# A nanobody against a Verrucomicrobiota DUF4250 domain-containing protein

The starting design was a nanobody (VHH) modelled against a DUF4250 domain-containing protein from Verrucomicrobiota, gripping it with both framework and CDR loops.

Target sequence: MKLSNFQSMDPHLLVGLVNTALRNDFEDLEDLVATHDLDKESLEQKLSDAGYAYVASINQFRSAGTSSD

Starting binder: QVQLVESGGGLVQAGGSLRLSCAASGLTSDNYIMAWFRRAPGKEREFVAAIRLSSGTTYYADSVKGRFTISRDHAKNTVSLQMNSLRPEDTAVYYCAAIDYYYDSYGNELILDFYWGQGTRVTVSA

Folding the sequences together gives this model.
Amino acid sequence: MKLSNFQSMDPHLLVGLVNTALRNDFEDLEDLVATHDLDKESLEQKLSDAGYAYVASINQFRSAGTSSD
Amino acid sequence: QVQLVESGGGLVQAGGSLRLSCAASGLTSDNYIMAWFRRAPGKEREFVAAIRLSSGTTYYADSVKGRFTISRDHAKNTVSLQMNSLRPEDTAVYYCAAIDYYYDSYGNELILDFYWGQGTRVTVSA
């Protein structure tokens, strides 16, 4: 799957593609971005703007939620 | 049980137009993103366009902006891709996709499943 055009994607579509790849093919986010030649900061920023944060313990992006408690 | 059936592919001359349709069945809510992807010979599948069913918000790859329009028919549960000003590099198998949202037992939003159609072939001759 070509991820280099991720800036044009719906962020919820993008997070689905990324989470599926992390679950199936990659051990961490660093491995994914290195393999696809992606800018990690740009990817994380786009997903963060949509409310998703990377959770290393489960190797997935998750909704950051609306609760700070 | 989500089923996606693409139609509308064919042969068209450069500069021409073609309209693809995706008939969706088995959708359990409006919480889907419907998308078109394409795979050109010898290349990876790439994003073309998407529409969020809950809001109608649309997204396009830069290579197709201004030429392609994604839309939905609320009454028929159908998503269409109108392709204008076609170029030979638009030649590909076009896939309809649906992304399904799910909440796990901890309340986390999960995006676990992509559903893919079988694809419809579009050939743009010079």

All structures were generated by a model, and the outcomes are predictions from scoring them, not measurements. Numbering runs sequentially along each chain, without an antibody scheme.

Binder I33, F37, F47, I99 and F114 surrounded L13 on a target helix. Framework residues 44–46 held the target's M1 and K2, CDR2 met the loop around target D10, and CDR3 reached to target R62 on a strand.

## Round 1

The first mutation was Y101→F in CDR3, where tyrosine lay against target H12. The variant scored below the starting design. No reliable pose emerged to show why removing the hydroxyl hurt.

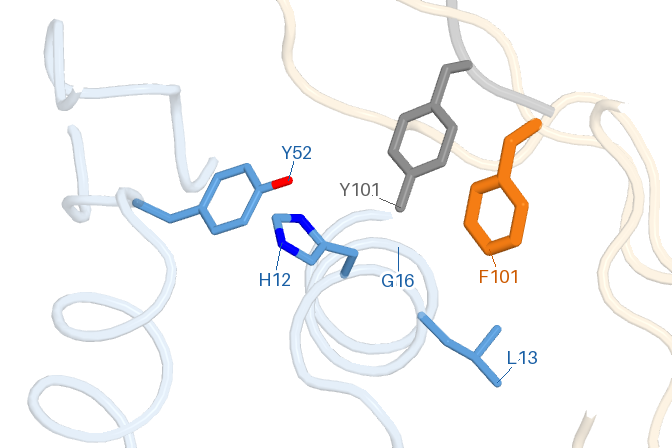
Y101→F near target H12, L13 and Y52, with the old side chain gray, the new one orange and target residues blue. Each close-up shows one of several predicted models, with close polar atoms joined by dashes; the description keeps to bonds found in a majority of the models.

## Round 2

L110→W and I111→L changed CDR3 residues that touched target R62 and target V15 and G16, respectively. By the model, the pair was far less likely to bind. Its placement was uncertain; added bulk or altered branching may have spoiled the fit.

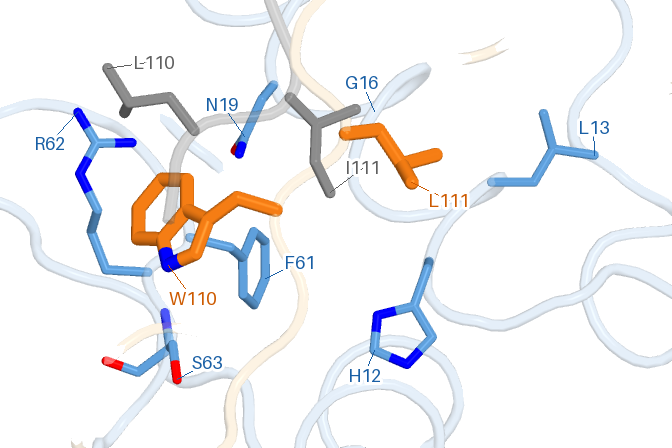
L110→W and I111→L laid onto the earlier pose, near target G16, N19 and R62.

## Round 3

L110→W, beside target R62, returned with F114→S, which removed a CDR3 ring from target L13, G16 and L17. This scored far below the start and gave no dependable pose. Lost hydrophobic cover is a plausible cause, but so is the tryptophan.

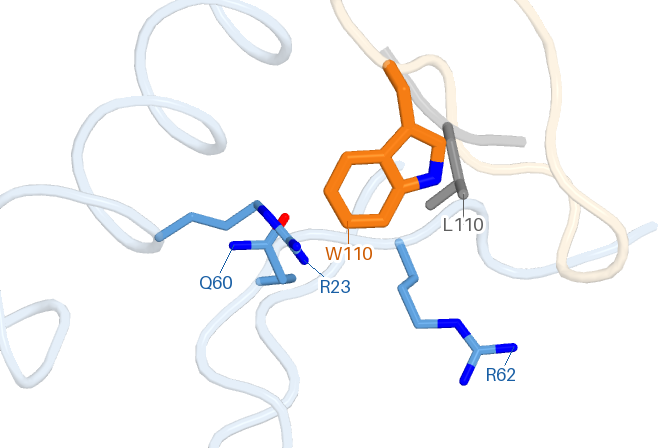
L110→W near target R23, Q60 and R62.

## Round 4

L112→Y enlarged a CDR3 residue whose backbone hydrogen-bonded to target R23. The model judged binding less likely. It could not place the variant confidently, so crowding by the ring is only a guess.

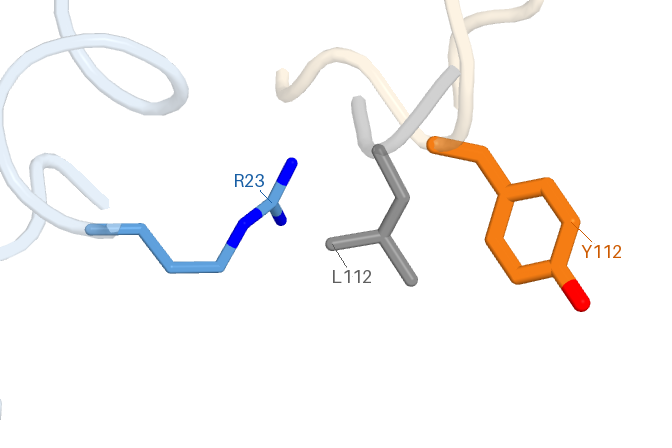
L112→Y laid onto the earlier pose, beside target R23.

## Round 5

L112→I put an isomer at the same site next to target R23. It scored below the start, with an unsettled pose. Branching close to the backbone may have constrained the loop.

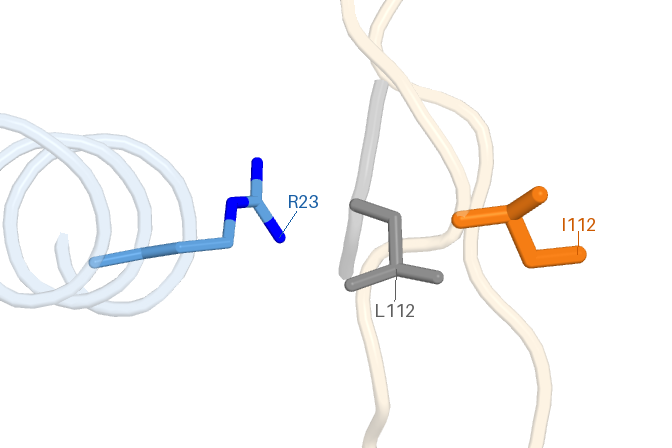
L112→I laid onto the earlier pose, beside target R23.

## Round 6

R52→S in CDR2 replaced an arginine that formed a salt bridge with target D10 and touched H12. Alongside it, F114→Y added a hydroxyl to the ring covering target L13, G16 and L17. Binding was predicted to be less likely. No trustworthy pose resulted, and either the lost charge or the added polarity could be responsible.

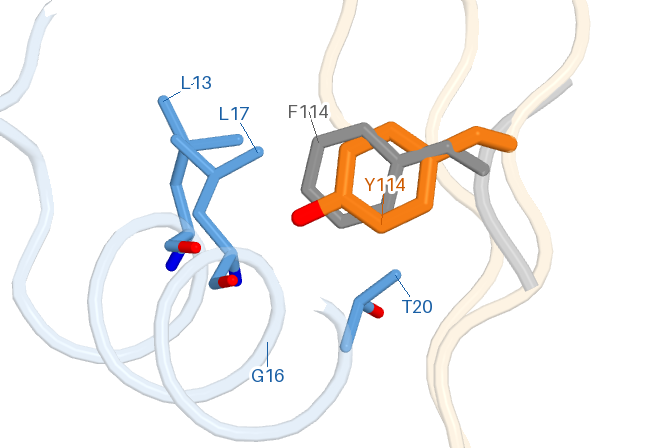
F114→Y near target L13, G16, L17 and T20.

## Round 7

Y101→F, at target H12, was combined with L112→A, at the backbone bond to target R23. The pair scored above the start and became the best design so far.

F101 kept its contact with target H12, and A112 settled against target G16, which binder I111 released. Binder L110 gained target Y52. Since Y101→F alone had hurt, alanine made the difference in this background, perhaps by letting the loop sit closer to the helix.

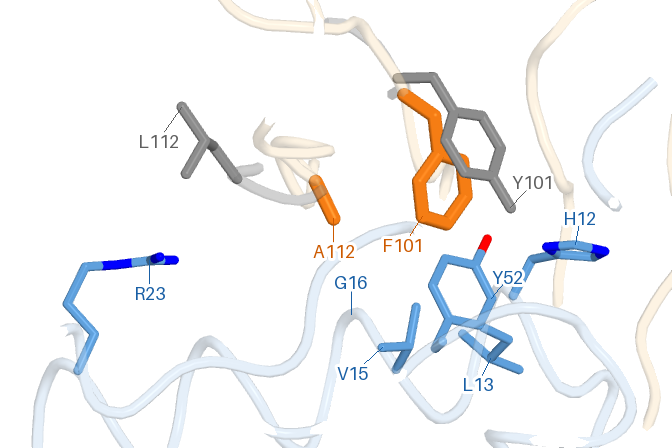
Y101→F and L112→A near target H12, G16, R23 and Y52.

## Round 8

On that double mutant, L110→P replaced the leucine resting on target Y52. The result was more likely to bind, by the model, and was carried forward.

P110 touched target V15, Y52 and R62. Binder F101 gained target V15 and Y52, and binder N108 formed a backbone-to-backbone hydrogen bond with target S63, although binder R52 left target H12. Proline restricts the backbone and may have held CDR3 in a shape suited to this surface.

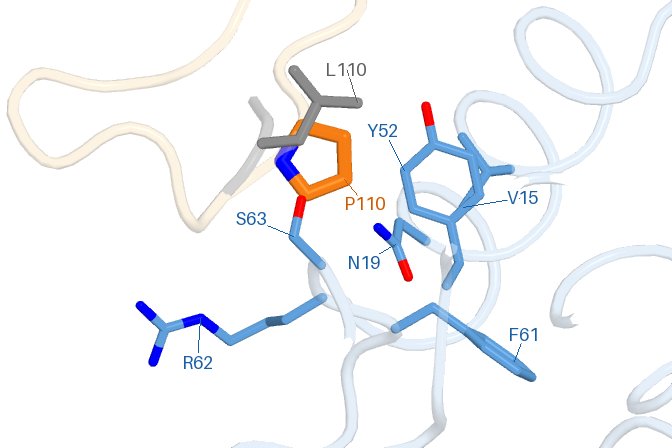
L110→P among target V15, Y52, R62 and S63.

## Round 9

M34→I altered a CDR1 residue with no consistent contact, while P110→D replaced the proline against target V15, Y52 and R62. This scored below the best design so far.

I34 stayed out of contact, and D110 only grazed target R23. Binder D113 gained a salt bridge to that arginine, but the new contacts of binder F101 and N108 disappeared. A charge probably suited this largely nonpolar patch poorly, though the mutations were not separated.

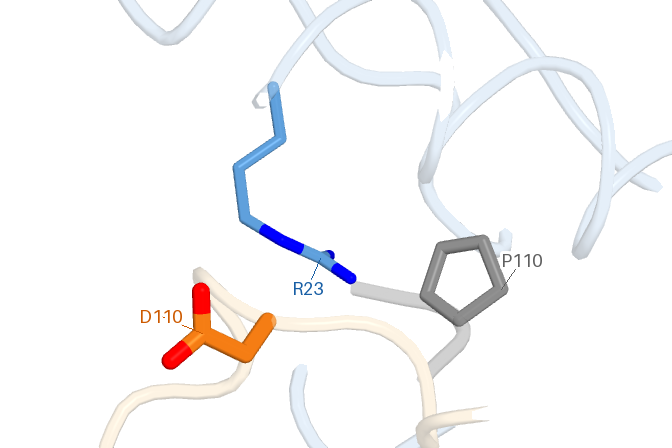
P110→D near target R23, with the old binder laid onto the new pose.

## Round 10

I99→G removed a CDR3 side chain from target L13, and F101→Y restored the hydroxyl on the ring touching target H12, V15 and Y52. The model rated binding far less likely.

G99 made no lasting contact, Y101 kept only target H12, and the bond to target S63 was lost. Glycine may have left a gap or loosened the loop, and the hydroxyl may have displaced the ring.

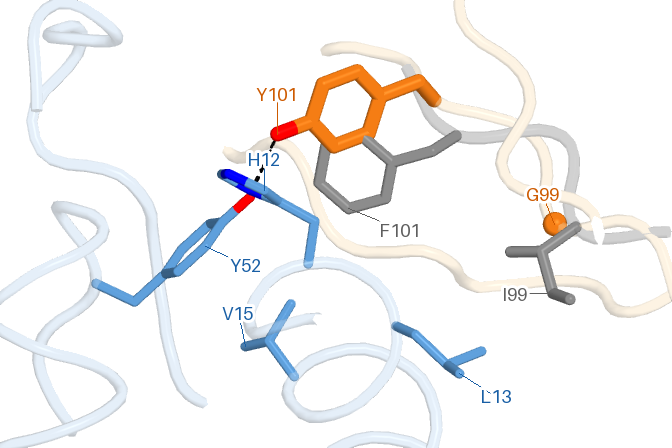
I99→G and F101→Y near target H12, L13, V15 and Y52.

## Round 11

E109→K reversed the charge of a CDR3 residue that brushed target R62. It scored about level with the best design so far and was not kept. K109 had no stable partner, and a few contacts elsewhere lapsed, including the bond to target S63. Charge here appeared to matter little.

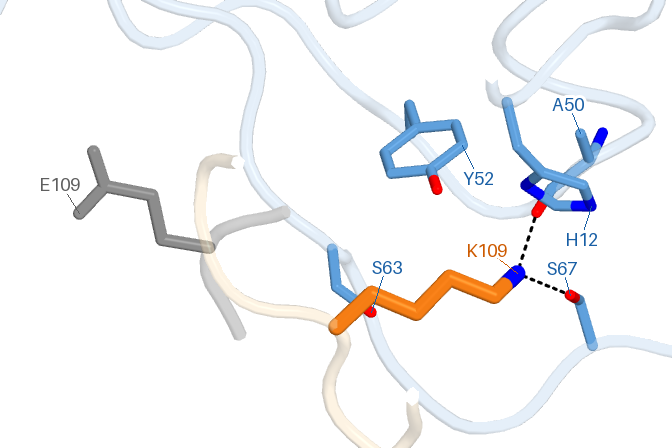
E109→K with target H12, Y52 and S63, the old binder laid onto the new pose.

## Round 12

Y59→D replaced a CDR2 ring spanning target S8 through P11. Y103→W replaced a CDR3 tyrosine that leaned on and hydrogen-bonded to target Y52. Together they scored far below the best design so far.

D59 sat near the like charge of target D10, while W103 touched target Y52 and S63 without the hydrogen bond. Repulsion and lost packing at position 59 offer a likely explanation, but the tryptophan may have contributed.

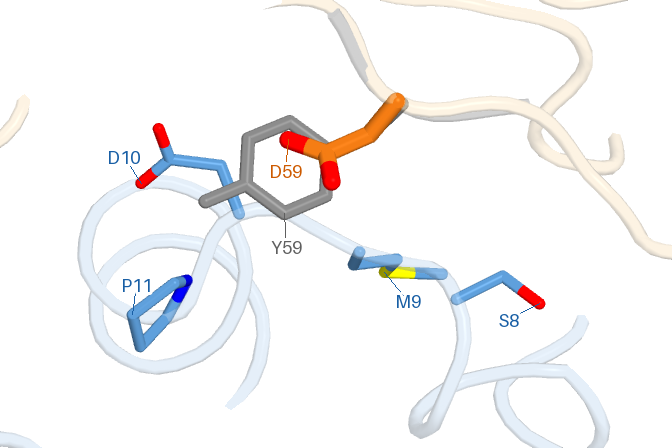
Y59→D beside target S8, M9, D10 and P11.

## Round 13

Y103→K changed only the tyrosine paired with target Y52. By the model, this was about as likely to bind, and tyrosine was retained. K103 made no persistent contact, and binder F101, N108 and P110 each lost one. The contacts do not explain why this cost so little.

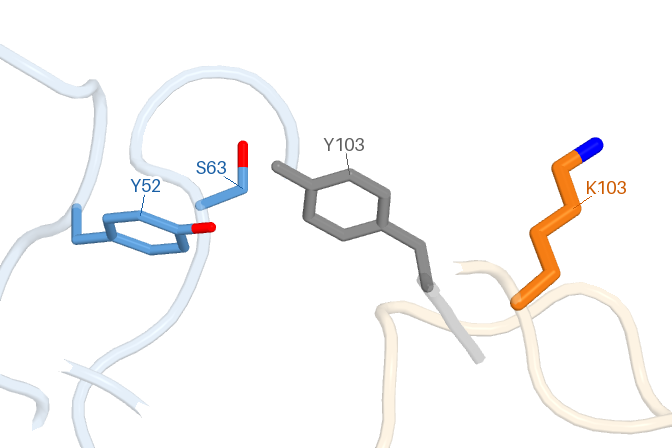
Y103→K near target Y52 and S63.

## Round 14

A112→V enlarged a residue lightly touching target G16, and F114→W enlarged the ring over target L13, G16 and L17. Predicted binding became far less likely.

Both new residues met the same partners, but binder F47 and I99 lost target L13. Extra bulk at either site may have propped the surfaces apart.

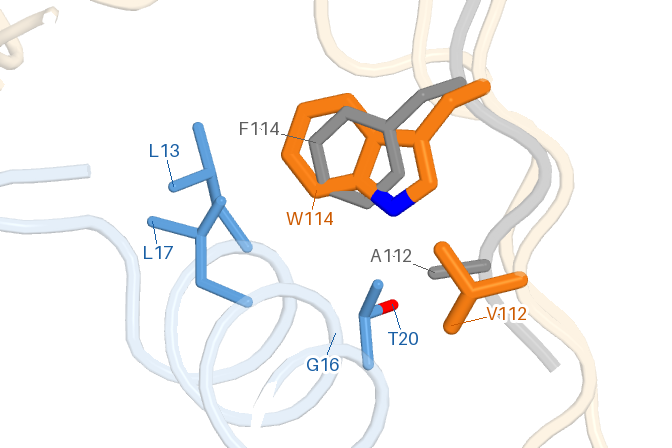
A112→V and F114→W against target L13, G16, L17 and T20.

## Round 15

I33→K changed a CDR1 residue nestled against target H12 and L13, and N108→D changed the CDR3 residue bonded to target S63. The variant scored below the best design so far.

D108 kept that bond and added a salt bridge to target R62. K33 touched target D10 and H12 but left L13, a hydrophobic loss that may have outweighed the new charge pair.

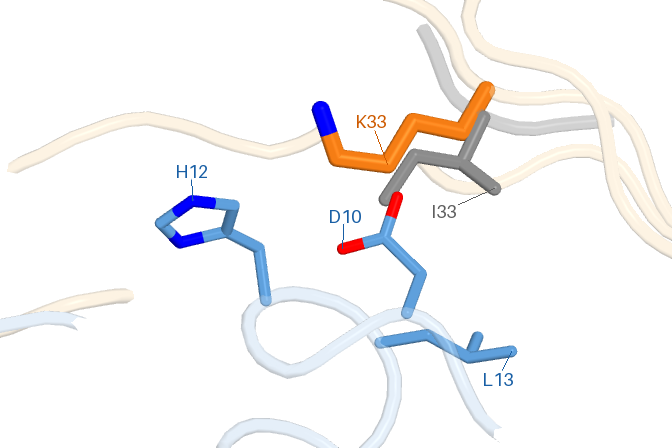
I33→K near target D10, H12 and L13.

## Round 16

D100→L made a CDR3 residue with no regular target contact hydrophobic. It scored much the same and was not adopted. Leucine found no partner either, suggesting that this position contributed little to the interface.

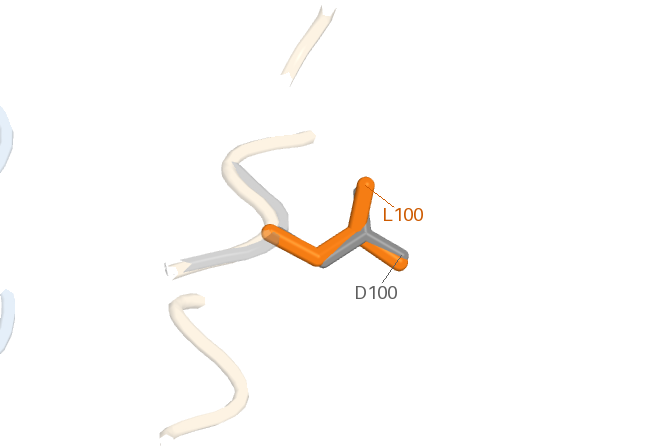
D100→L, with no target residue close enough to draw.

## Round 17

I33→L moved a branch in the side chain touching target H12 and L13. The model found this far less likely to bind.

L33 kept target L13 but traded H12 for D10. Binder F101 shifted from target V15 and Y52 to L13, while binder Y59 lost target P11 and hydrogen-bonded to D10. Isoleucine's exact shape apparently helped position its neighbours.

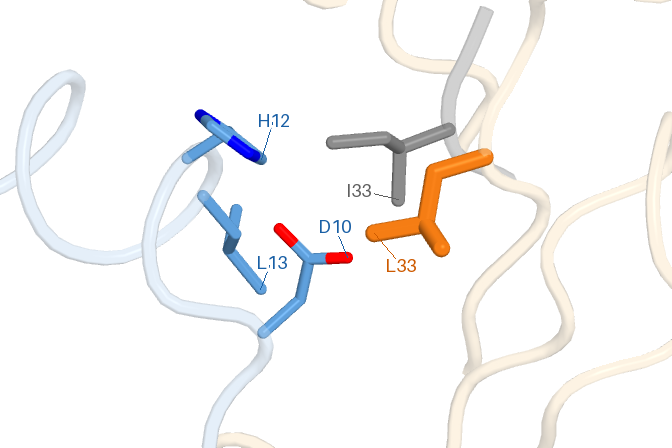
I33→L near target D10, H12 and L13.

## The best design and what the target favors

The overall best came from round 8 and carried Y101→F, L110→P and L112→A. It scored far above the start, with moderate confidence in its predicted interface.

Final binder: QVQLVESGGGLVQAGGSLRLSCAASGLTSDNYIMAWFRRAPGKEREFVAAIRLSSGTTYYADSVKGRFTISRDHAKNTVSLQMNSLRPEDTAVYYCAAIDFYYDSYGNEPIADFYWGQGTRVTVSA

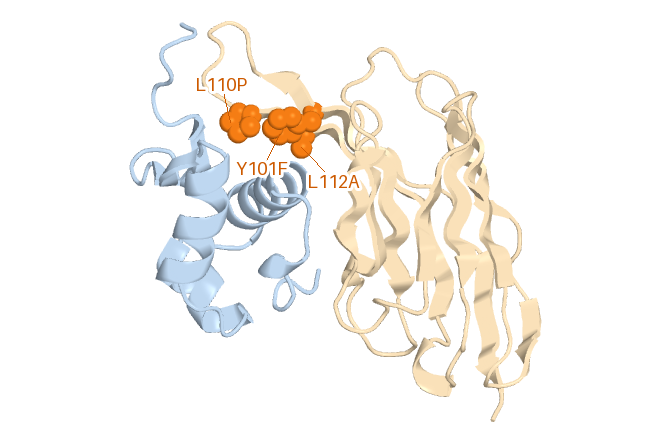
The final complex, with the target pale blue, the binder pale orange and the mutated side chains as orange spheres.

The predictions favor hydrophobic cover around target L13 from binder I33, F37, F47, I99 and F114. Around that core, the best design retained salt bridges from binder E46 to target K2 and binder R52 to target D10, with the binder's Y59 ring along target S8 through P11. In CDR3, the favored combination is phenylalanine at 101 and proline at 110, both against target V15 and Y52, with a small alanine at 112. Binder positions 100, 103 and 109 each tolerated a very different side chain.

The predictions argue against even leucine at 33, and against tyrosine or isoleucine at 112. Less certainly, because these mutations came in pairs, they disfavor aspartate at 59 or 110, tryptophan at 110, glycine at 99, and replacing F114.